User: The target is bacterial 2-hydroxy-3-oxopropionate reductase.

Target sequence: MSKVGLLGTGLMGVPMGEALLRAGHELRVYNRTRERARPLLEAGALWCDSPARVLTDSEVVVLMLSDRAAIEASLLSDASRAALAGRTVIQMGTIAPNESRDLRDAVVEAGGEYLEAPVLGSIPEARASTLLVMVGADSAEAFEQWREVFTAFGPNPVHVGGVGQAAALKLAFNQLIASLTTAFSLSLALIRREGVSVDLFMDMLRESALYAPTFDKKLERMLKADFSNPNFPVKHMLKDVNLVALAAREAGVDAGLLAPVRENLERVMAAGHGEEDYSALYLGLEQRKPDRT

Starting minibinder sequence: VDEELDRIQAEVMRDVAYLPPAKRAAFAAQFASFRRFGDADLKAVRGLARKMTALARHLASEEVAERVRRRFDRLLRRMEREERRARRR

A model of the two together, with the target as the first chain:
Amino acid sequence: MSKVGLLGTGLMGVPMGEALLRAGHELRVYNRTRERARPLLEAGALWCDSPARVLTDSEVVVLMLSDRAAIEASLLSDASRAALAGRTVIQMGTIAPNESRDLRDAVVEAGGEYLEAPVLGSIPEARASTLLVMVGADSAEAFEQWREVFTAFGPNPVHVGGVGQAAALKLAFNQLIASLTTAFSLSLALIRREGVSVDLFMDMLRESALYAPTFDKKLERMLKADFSNPNFPVKHMLKDVNLVALAAREAGVDAGLLAPVRENLERVMAAGHGEEDYSALYLGLEQRKPDRT
Amino acid sequence: VDEELDRIQAEVMRDVAYLPPAKRAAFAAQFASFRRFGDADLKAVRGLARKMTALARHLASEEVAERVRRRFDRLLRRMEREERRARRR
Repeated sequence: MSKVGLLGTGLMGVPMGEALLRAGHELRVYNRTRERARPLLEAGALWCDSPARVLTDSEVVVLMLSDRAAIEASLLSDASRAALAGRTVIQMGTIAPNESRDLRDAVVEAGGEYLEAPVLGSIPEARASTLLVMVGADSAEAFEQWREVFTAFGPNPVHVGGVGQAAALKLAFNQLIASLTTAFSLSLALIRREGVSVDLFMDMLRESALYAPTFDKKLERMLKADFSNPNFPVKHMLKDVNLVALAAREAGVDAGLLAPVRENLERVMAAGHGEEDYSALYLGLEQRKPDRT
Repeated sequence: VDEELDRIQAEVMRDVAYLPPAKRAAFAAQFASFRRFGDADLKAVRGLARKMTALARHLASEEVAERVRRRFDRLLRRMEREERRARRR
């Protein structure tokens, strides 16, 4: 049991905070909008009125914030910098590898310790404590010290490498999600416009090496054009595609494949689907009037 | 363990005495954080030793970091032996 802080009580932050409470940790929370922390407060978490207070009163602080700017505003203000000495930060949001290394360097300069731990899985996995936690830590001993925090989120956390390497691995998986779903969506849109049976297409696909289970998980949403109750919104997928492009540029990897994927997500965003499940990207591939005269 | 950690703190503060006051304060803050949150068990003392060593590497030098790491060696080896005995019971 540890005294754990949580900065960020958004869609993932709340169920992850609940997981920390279920694991028997004492939990202190801050969120810019206090109302979004209410479920955790009702579950027994203690409110702090600033990020610096969370850092002061917690041995280890988990960050589940939207981007680098939000992390810097919470963690690297003058008050927060003064409270970092002797504390451990576990950054669990999705950011680029060098963004994470920059944050690590700033935390260490202030006398703290930094680990990154992005996750695979979404809200249902957070609620069930079945997330795959991928840990980037500069030593195996740092990973082992905080193992019981990581196991609150899922049974098999993995020390994947140094700081930045877990961030890269997370982005690599999210690139696969975006690109595979876009490719599947193109094929589905094409066969529907040509009048090929969707059932026939899917039966053949399931028996082939091309199949991914996510195609079946998203098929019904696409056929019914019902993308409500998102596990992963379009706006977050677009953010991650942009982070992949940044990470690829910094690593010297050509990310040209992502330009049409990003453009399609941007069209879907502009059409008002940003809060819907990422599978709504299908709509961008289906939108055009057929060019038949 | 508290008396041993007090001696280790005095040794570490001497190892880093040449640093500017703000940097020295970071080392003292690590010990203060450990006393506030740590249970003085093997896991916690290993964590302190690791964090102090990393801080010395970043704010001072590799030579100071190695000296700081060694300040914890005797305590850690004793605590490791004690934990192995407790687990066999």

Model: All structures and binding outcomes here are computed predictions, not measurements.

User: Can you tell me whether p.Arg36Leu + p.Leu59Phe improves or worsens predicted binding?

Model: It worsens it greatly. In the baseline, binder Arg36 forms a salt bridge with target Asp57 and hydrogen-bonds to Thr56's backbone, though near the like-charged Arg87. Leucine can make neither bond. Binder Leu59 only grazes target Glu109. The variant has no reliable placement, and either substitution could be responsible.

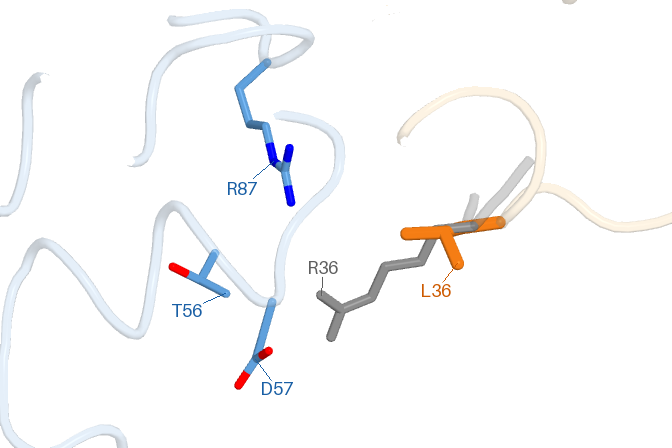
p.Arg36Leu overlaid on the baseline pose near Thr56, Asp57 and Arg87, with the old side chain gray, the new orange and target residues blue. Throughout, dashed lines are the polar contacts of just the one model drawn; a bond that most other predictions lack is treated as absent in the text.

User: Does p.His58Leu make this a better binder in the predictions?

Model: No, a far worse one. Binder His58, on helix 3, rests against target Val108 and hydrogen-bonds to Glu109. With leucine, the model cannot settle on a complex, suggesting that a purely hydrophobic side chain is no substitute for the polar ring.

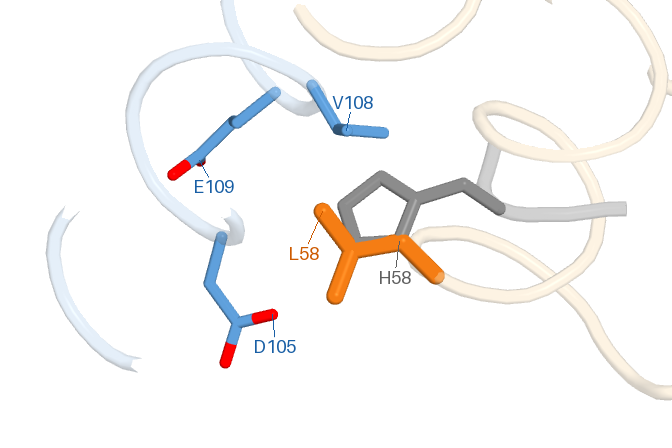
p.His58Leu with target Asp105, Val108 and Glu109.

User: Tell me plainly whether p.Phe37His + p.Arg50Gly helps or harms modelled binding.

Model: It harms it severely. Binder Phe37 lies against target Lys3 and Asp57 through Glu59. Binder Arg50 salt-bridges target Glu113, hydrogen-bonds to Gln145 and contacts Glu141 and Ala142. Glycine removes that side chain and may loosen helix 3, but the variant's pose is uncertain and the two effects cannot be separated.

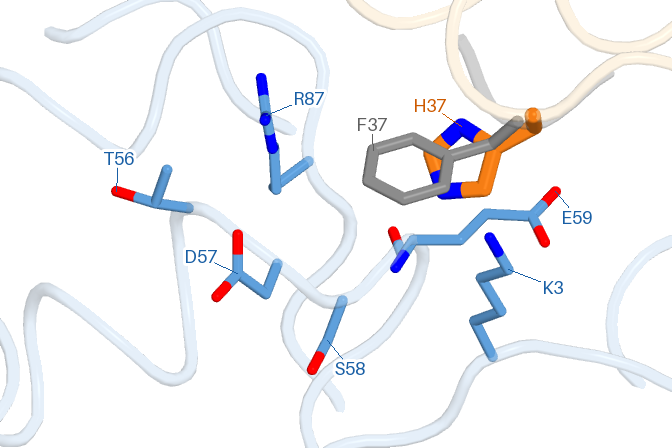
p.Phe37His overlaid on the baseline pose near target Lys3, Asp57, Ser58 and Glu59.

User: Does p.Ala29Val leave predicted binding unchanged?

Model: No, it drops sharply. Binder Ala29, on helix 2, sits against Ala85 in a target loop. No convincing complex emerges with valine, whose branched side chain may crowd the loop or suit the helix less well.

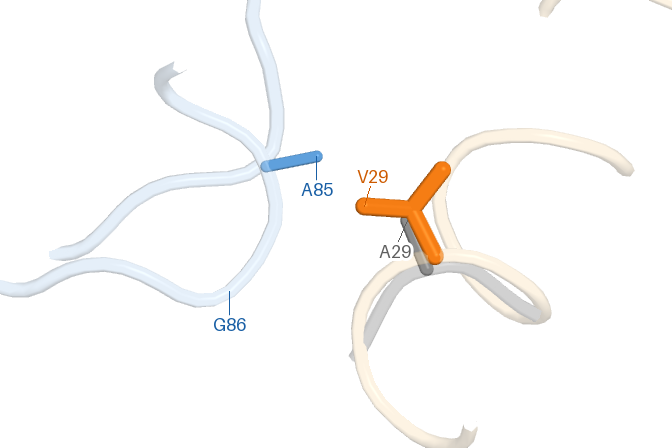
p.Ala29Val overlaid on the baseline pose near target Ala85 and Gly86.

User: Does the p.Gln30Leu variant enhance modelled binding?

Model: Yes, it does, and it becomes the baseline. Binder Gln30 contacts target Gly86 and hydrogen-bonds to Gly111's backbone, whereas leucine only brushes those residues and Ala85. Binder Ser33 shifts its backbone hydrogen bond from target Gly86 to Ala85, binder Arg46 gains contact with target Glu141, and binder Arg36 loses its bond to target Thr56. The benefit may come from this reseating more than from leucine's own contacts.

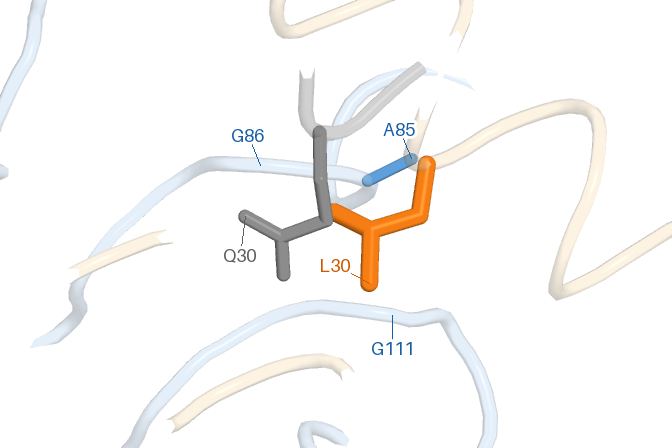
p.Gln30Leu with target Ala85, Gly86 and Gly111.

User: Can you tell me whether p.Arg46His + p.His58Glu improves or worsens predicted binding?

Model: It worsens it substantially. Binder Arg46 salt-bridges target Glu141, and binder His58 lies along target Asp105, Val108 and Glu109. The variant has no dependable pose. Histidine is shorter than arginine and mostly uncharged, while glutamate brings negative charge to an acidic patch, so both are plausible causes.

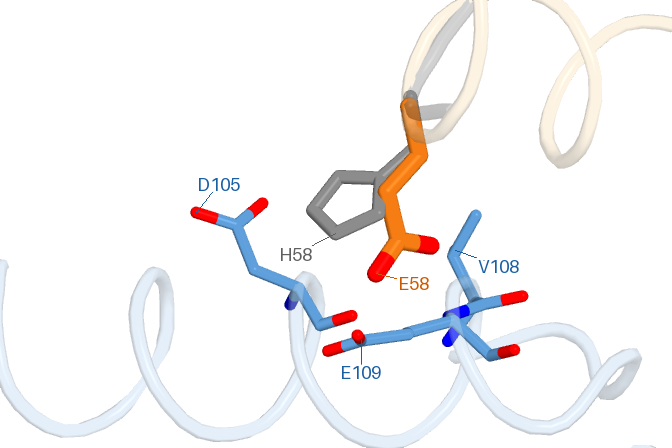
p.His58Glu overlaid on the baseline pose near target Asp105, Val108 and Glu109.

User: Does p.Ser33Arg + p.Lys51Gln make a better binder in the model?

Model: No, a much worse one. Binder Ser33 hydrogen-bonds to target Arg87 and Ala85's backbone. Arginine bonds to the backbone of Ala82 and Ala83 instead, but brings positive charge near Arg87. Binder Lys51 lies against target Gly86, Arg87, Gly112 and Glu113. Glutamine keeps most of that and bonds to Arg87's backbone, yet has no charge to complement Glu113. Either charge change could outweigh the new bonds.

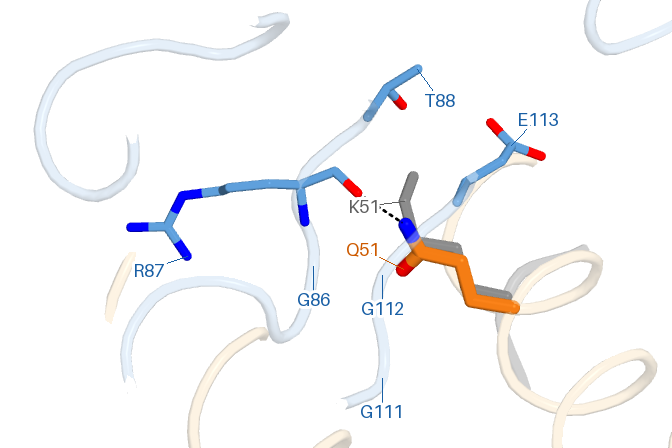
p.Lys51Gln with target Gly86, Arg87, Gly112 and Glu113.

User: Tell me plainly whether p.Lys51Gln alone helps or harms predicted binding.

Model: It harms it badly, and the binder cannot be placed with confidence. This substitution is therefore enough for a large loss without p.Ser33Arg, perhaps because the binder needs positive charge near target Glu113.

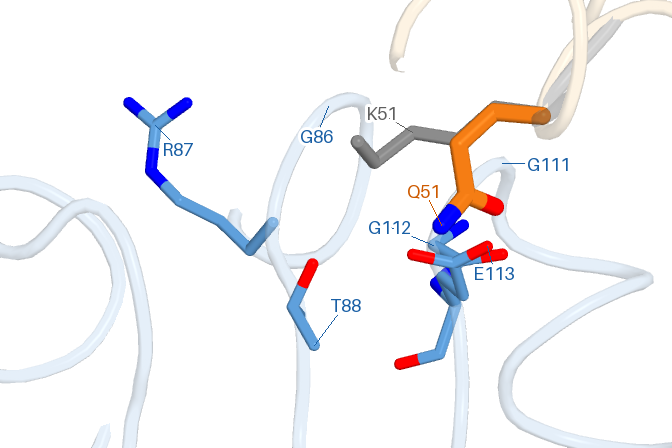
p.Lys51Gln overlaid on the baseline pose near target Gly86, Arg87 and Glu113.

User: Does p.Lys51Arg leave modelled binding unchanged?

Model: No, it goes down, though less than with glutamine. Arginine keeps the binder's charge and its contacts with target Gly86, Gly112 and Glu113, adding hydrogen bonds to Thr88 and the backbone of Gly86 and Arg87. These contacts do not explain the decline; lysine's slimmer tip may simply fit better.

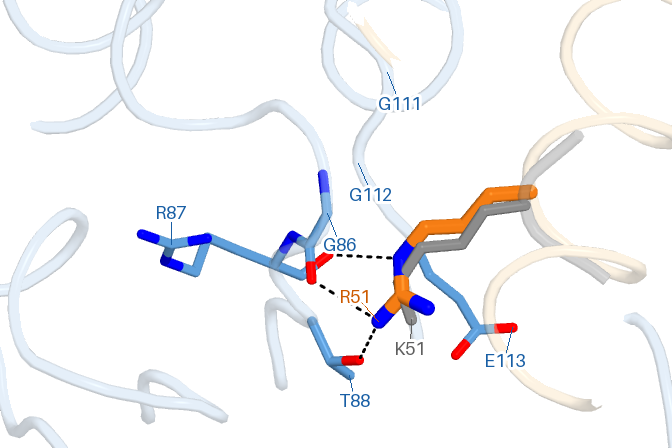
p.Lys51Arg with target Gly86, Arg87, Thr88 and Glu113.

User: Does the p.Ser33Trp + p.Lys43Leu variant enhance predicted binding?

Model: No, it reduces it markedly. Binder Ser33 bonds to target Ala85 and Arg87, and binder Lys43 leans on target Gln145. The variant lacks a credible pose. Tryptophan may be too bulky for the loop, and leucine removes a charge from a polar region, but neither is isolated here.

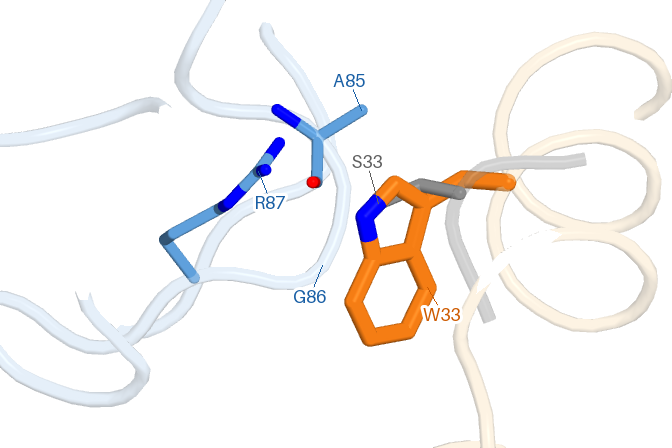
p.Ser33Trp with target Ala85, Gly86 and Arg87.

User: Can you tell me whether p.Ala26Val + p.Phe37Gln improves or worsens modelled binding?

Model: It improves it, and both substitutions join Leu30 in the baseline. Binder Ala26 hardly reaches target Glu109, whereas valine rests against Ala110. Binder Phe37 contacts target Ser58, Glu59 and Arg87, whereas glutamine just skims Gly86. Binder His58 gains a hydrogen bond to target Asp105, and binder Leu59 settles against target Glu109. The binder seems to lean further onto this target helix, though neither substitution can take sole credit.

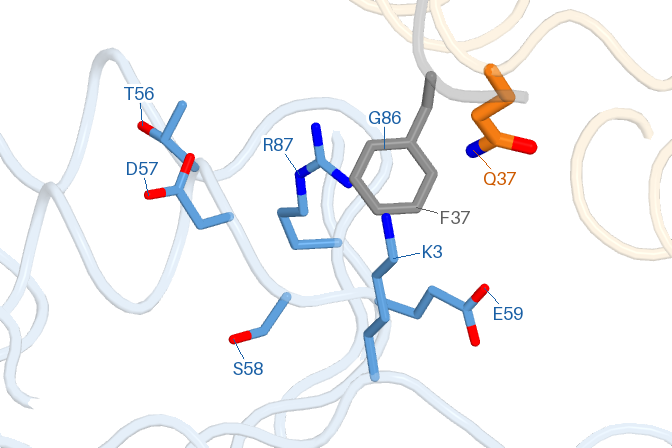
p.Phe37Gln with target Ser58, Glu59, Gly86 and Arg87.

User: Does p.Ser33Met + p.Glu66Arg make this a better binder, as predicted?

Model: No, a far worse one. Methionine still touches target Ala85 but loses binder Ser33's hydrogen bond to its backbone. Binder position 66, on helix 4, makes no lasting target contact with either side chain. The lost bond is the more visible explanation, although the charge reversal could act indirectly.

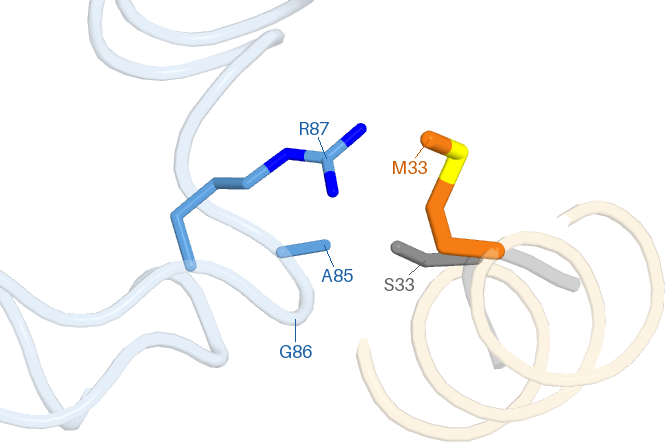
p.Ser33Met with target Ala85, Gly86 and Arg87.

User: Tell me plainly whether p.Ala29Phe + p.Leu59Ile helps or harms computed binding.

Model: It harms it greatly. Binder Ala29 now sits at the edge of target Ala85, and binder Leu59 rests on target Glu109. The variant's placement is unresolved. Crowding at position 29 would fit the valine result, but isoleucine's different branching may also matter.

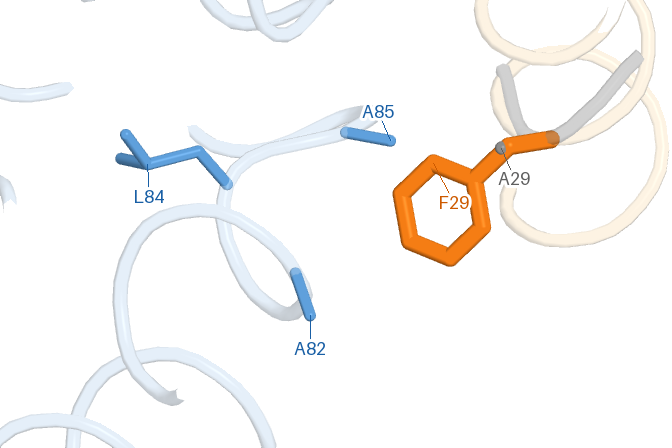
p.Ala29Phe overlaid on the baseline pose near target Ala82, Leu84 and Ala85.

User: Does p.Lys51Gln leave predicted binding unchanged on this baseline?

Model: No, it falls steeply. Binder Lys51 still contacts target Gly86, Arg87 and Glu113, and glutamine again yields no trustworthy complex. The preference for lysine survives the changes on helix 2.

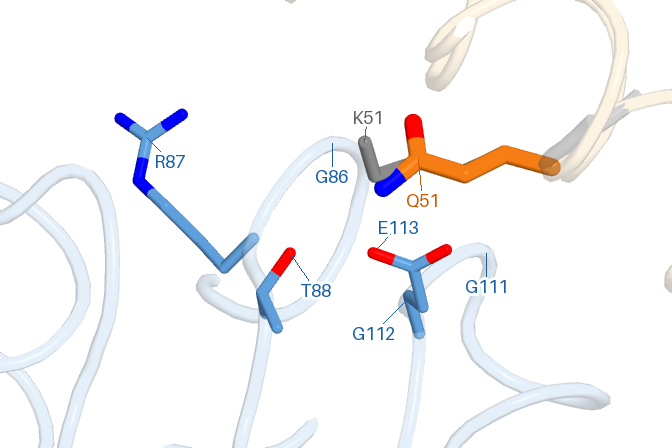
p.Lys51Gln with target Gly86, Arg87 and Glu113.

User: Does the p.Leu30Lys + p.Arg50Glu variant enhance modelled binding?

Model: No, it reduces it drastically. Binder Leu30 lightly touches target Ala85, Gly86 and Gly111, while binder Arg50 now salt-bridges both target Glu113 and Glu141. No clear pose remains. Glutamate would likely repel both acids, though the lysine may contribute too.

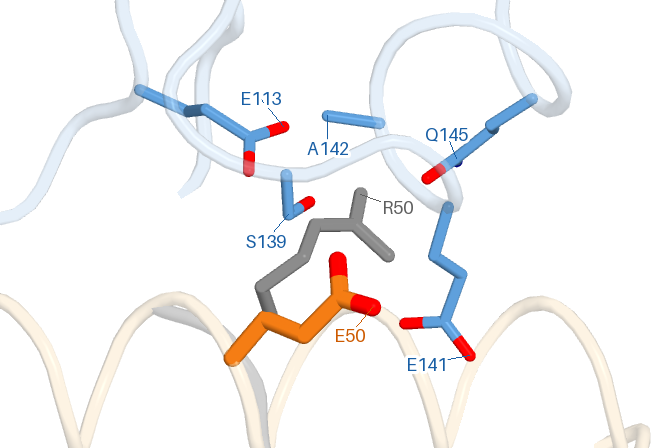
p.Arg50Glu overlaid on the baseline pose near target Glu113, Glu141 and Gln145.

User: Which design comes out best, and what does this target want?

Model: The best carries p.Ala26Val + p.Gln30Leu + p.Phe37Gln. It is predicted to bind far better than the start, with a confidently modelled interface.

Final sequence: VDEELDRIQAEVMRDVAYLPPAKRAVFAALFASFRRQGDADLKAVRGLARKMTALARHLASEEVAERVRRRFDRLLRRMEREERRARRR

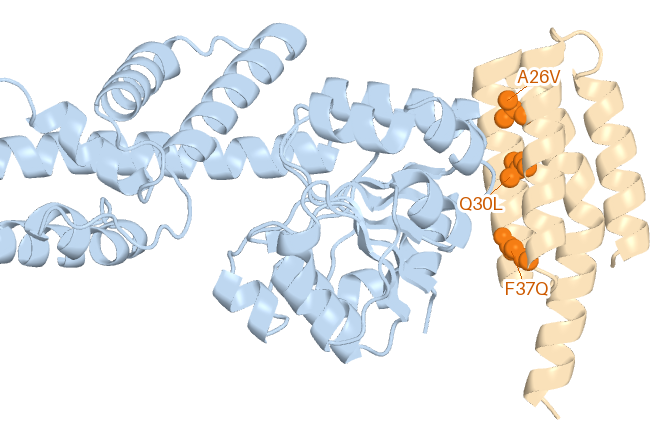
The final complex, with the target pale blue, the binder pale orange and side chains that differ from the start as orange spheres.

The predictions favor a positively charged helix 3 on the binder: Arg46 at target Glu141, Arg50 between Glu113 and Glu141, Lys51 beside Glu113, and Lys43 against Gln145. Further along, they favor the binder's polar His58 at target Asp105, Val108 and Glu109, with hydrophobic Leu55 and Leu59 against Glu109. On helix 2, they favor small Ala29 and hydrogen-bonding Ser33 by target Ala85, Leu30 nearby, and Val26 against target Ala110, paired with Gln37.

The clearest things to avoid, each tried alone, are valine at binder position 29, leucine at 58, and glutamine or arginine at 51. Paired substitutions also caution against bulk at 33 and against losing the positive charge at 46 or 50. Extra hydrogen bonds alone do not ensure better predicted binding.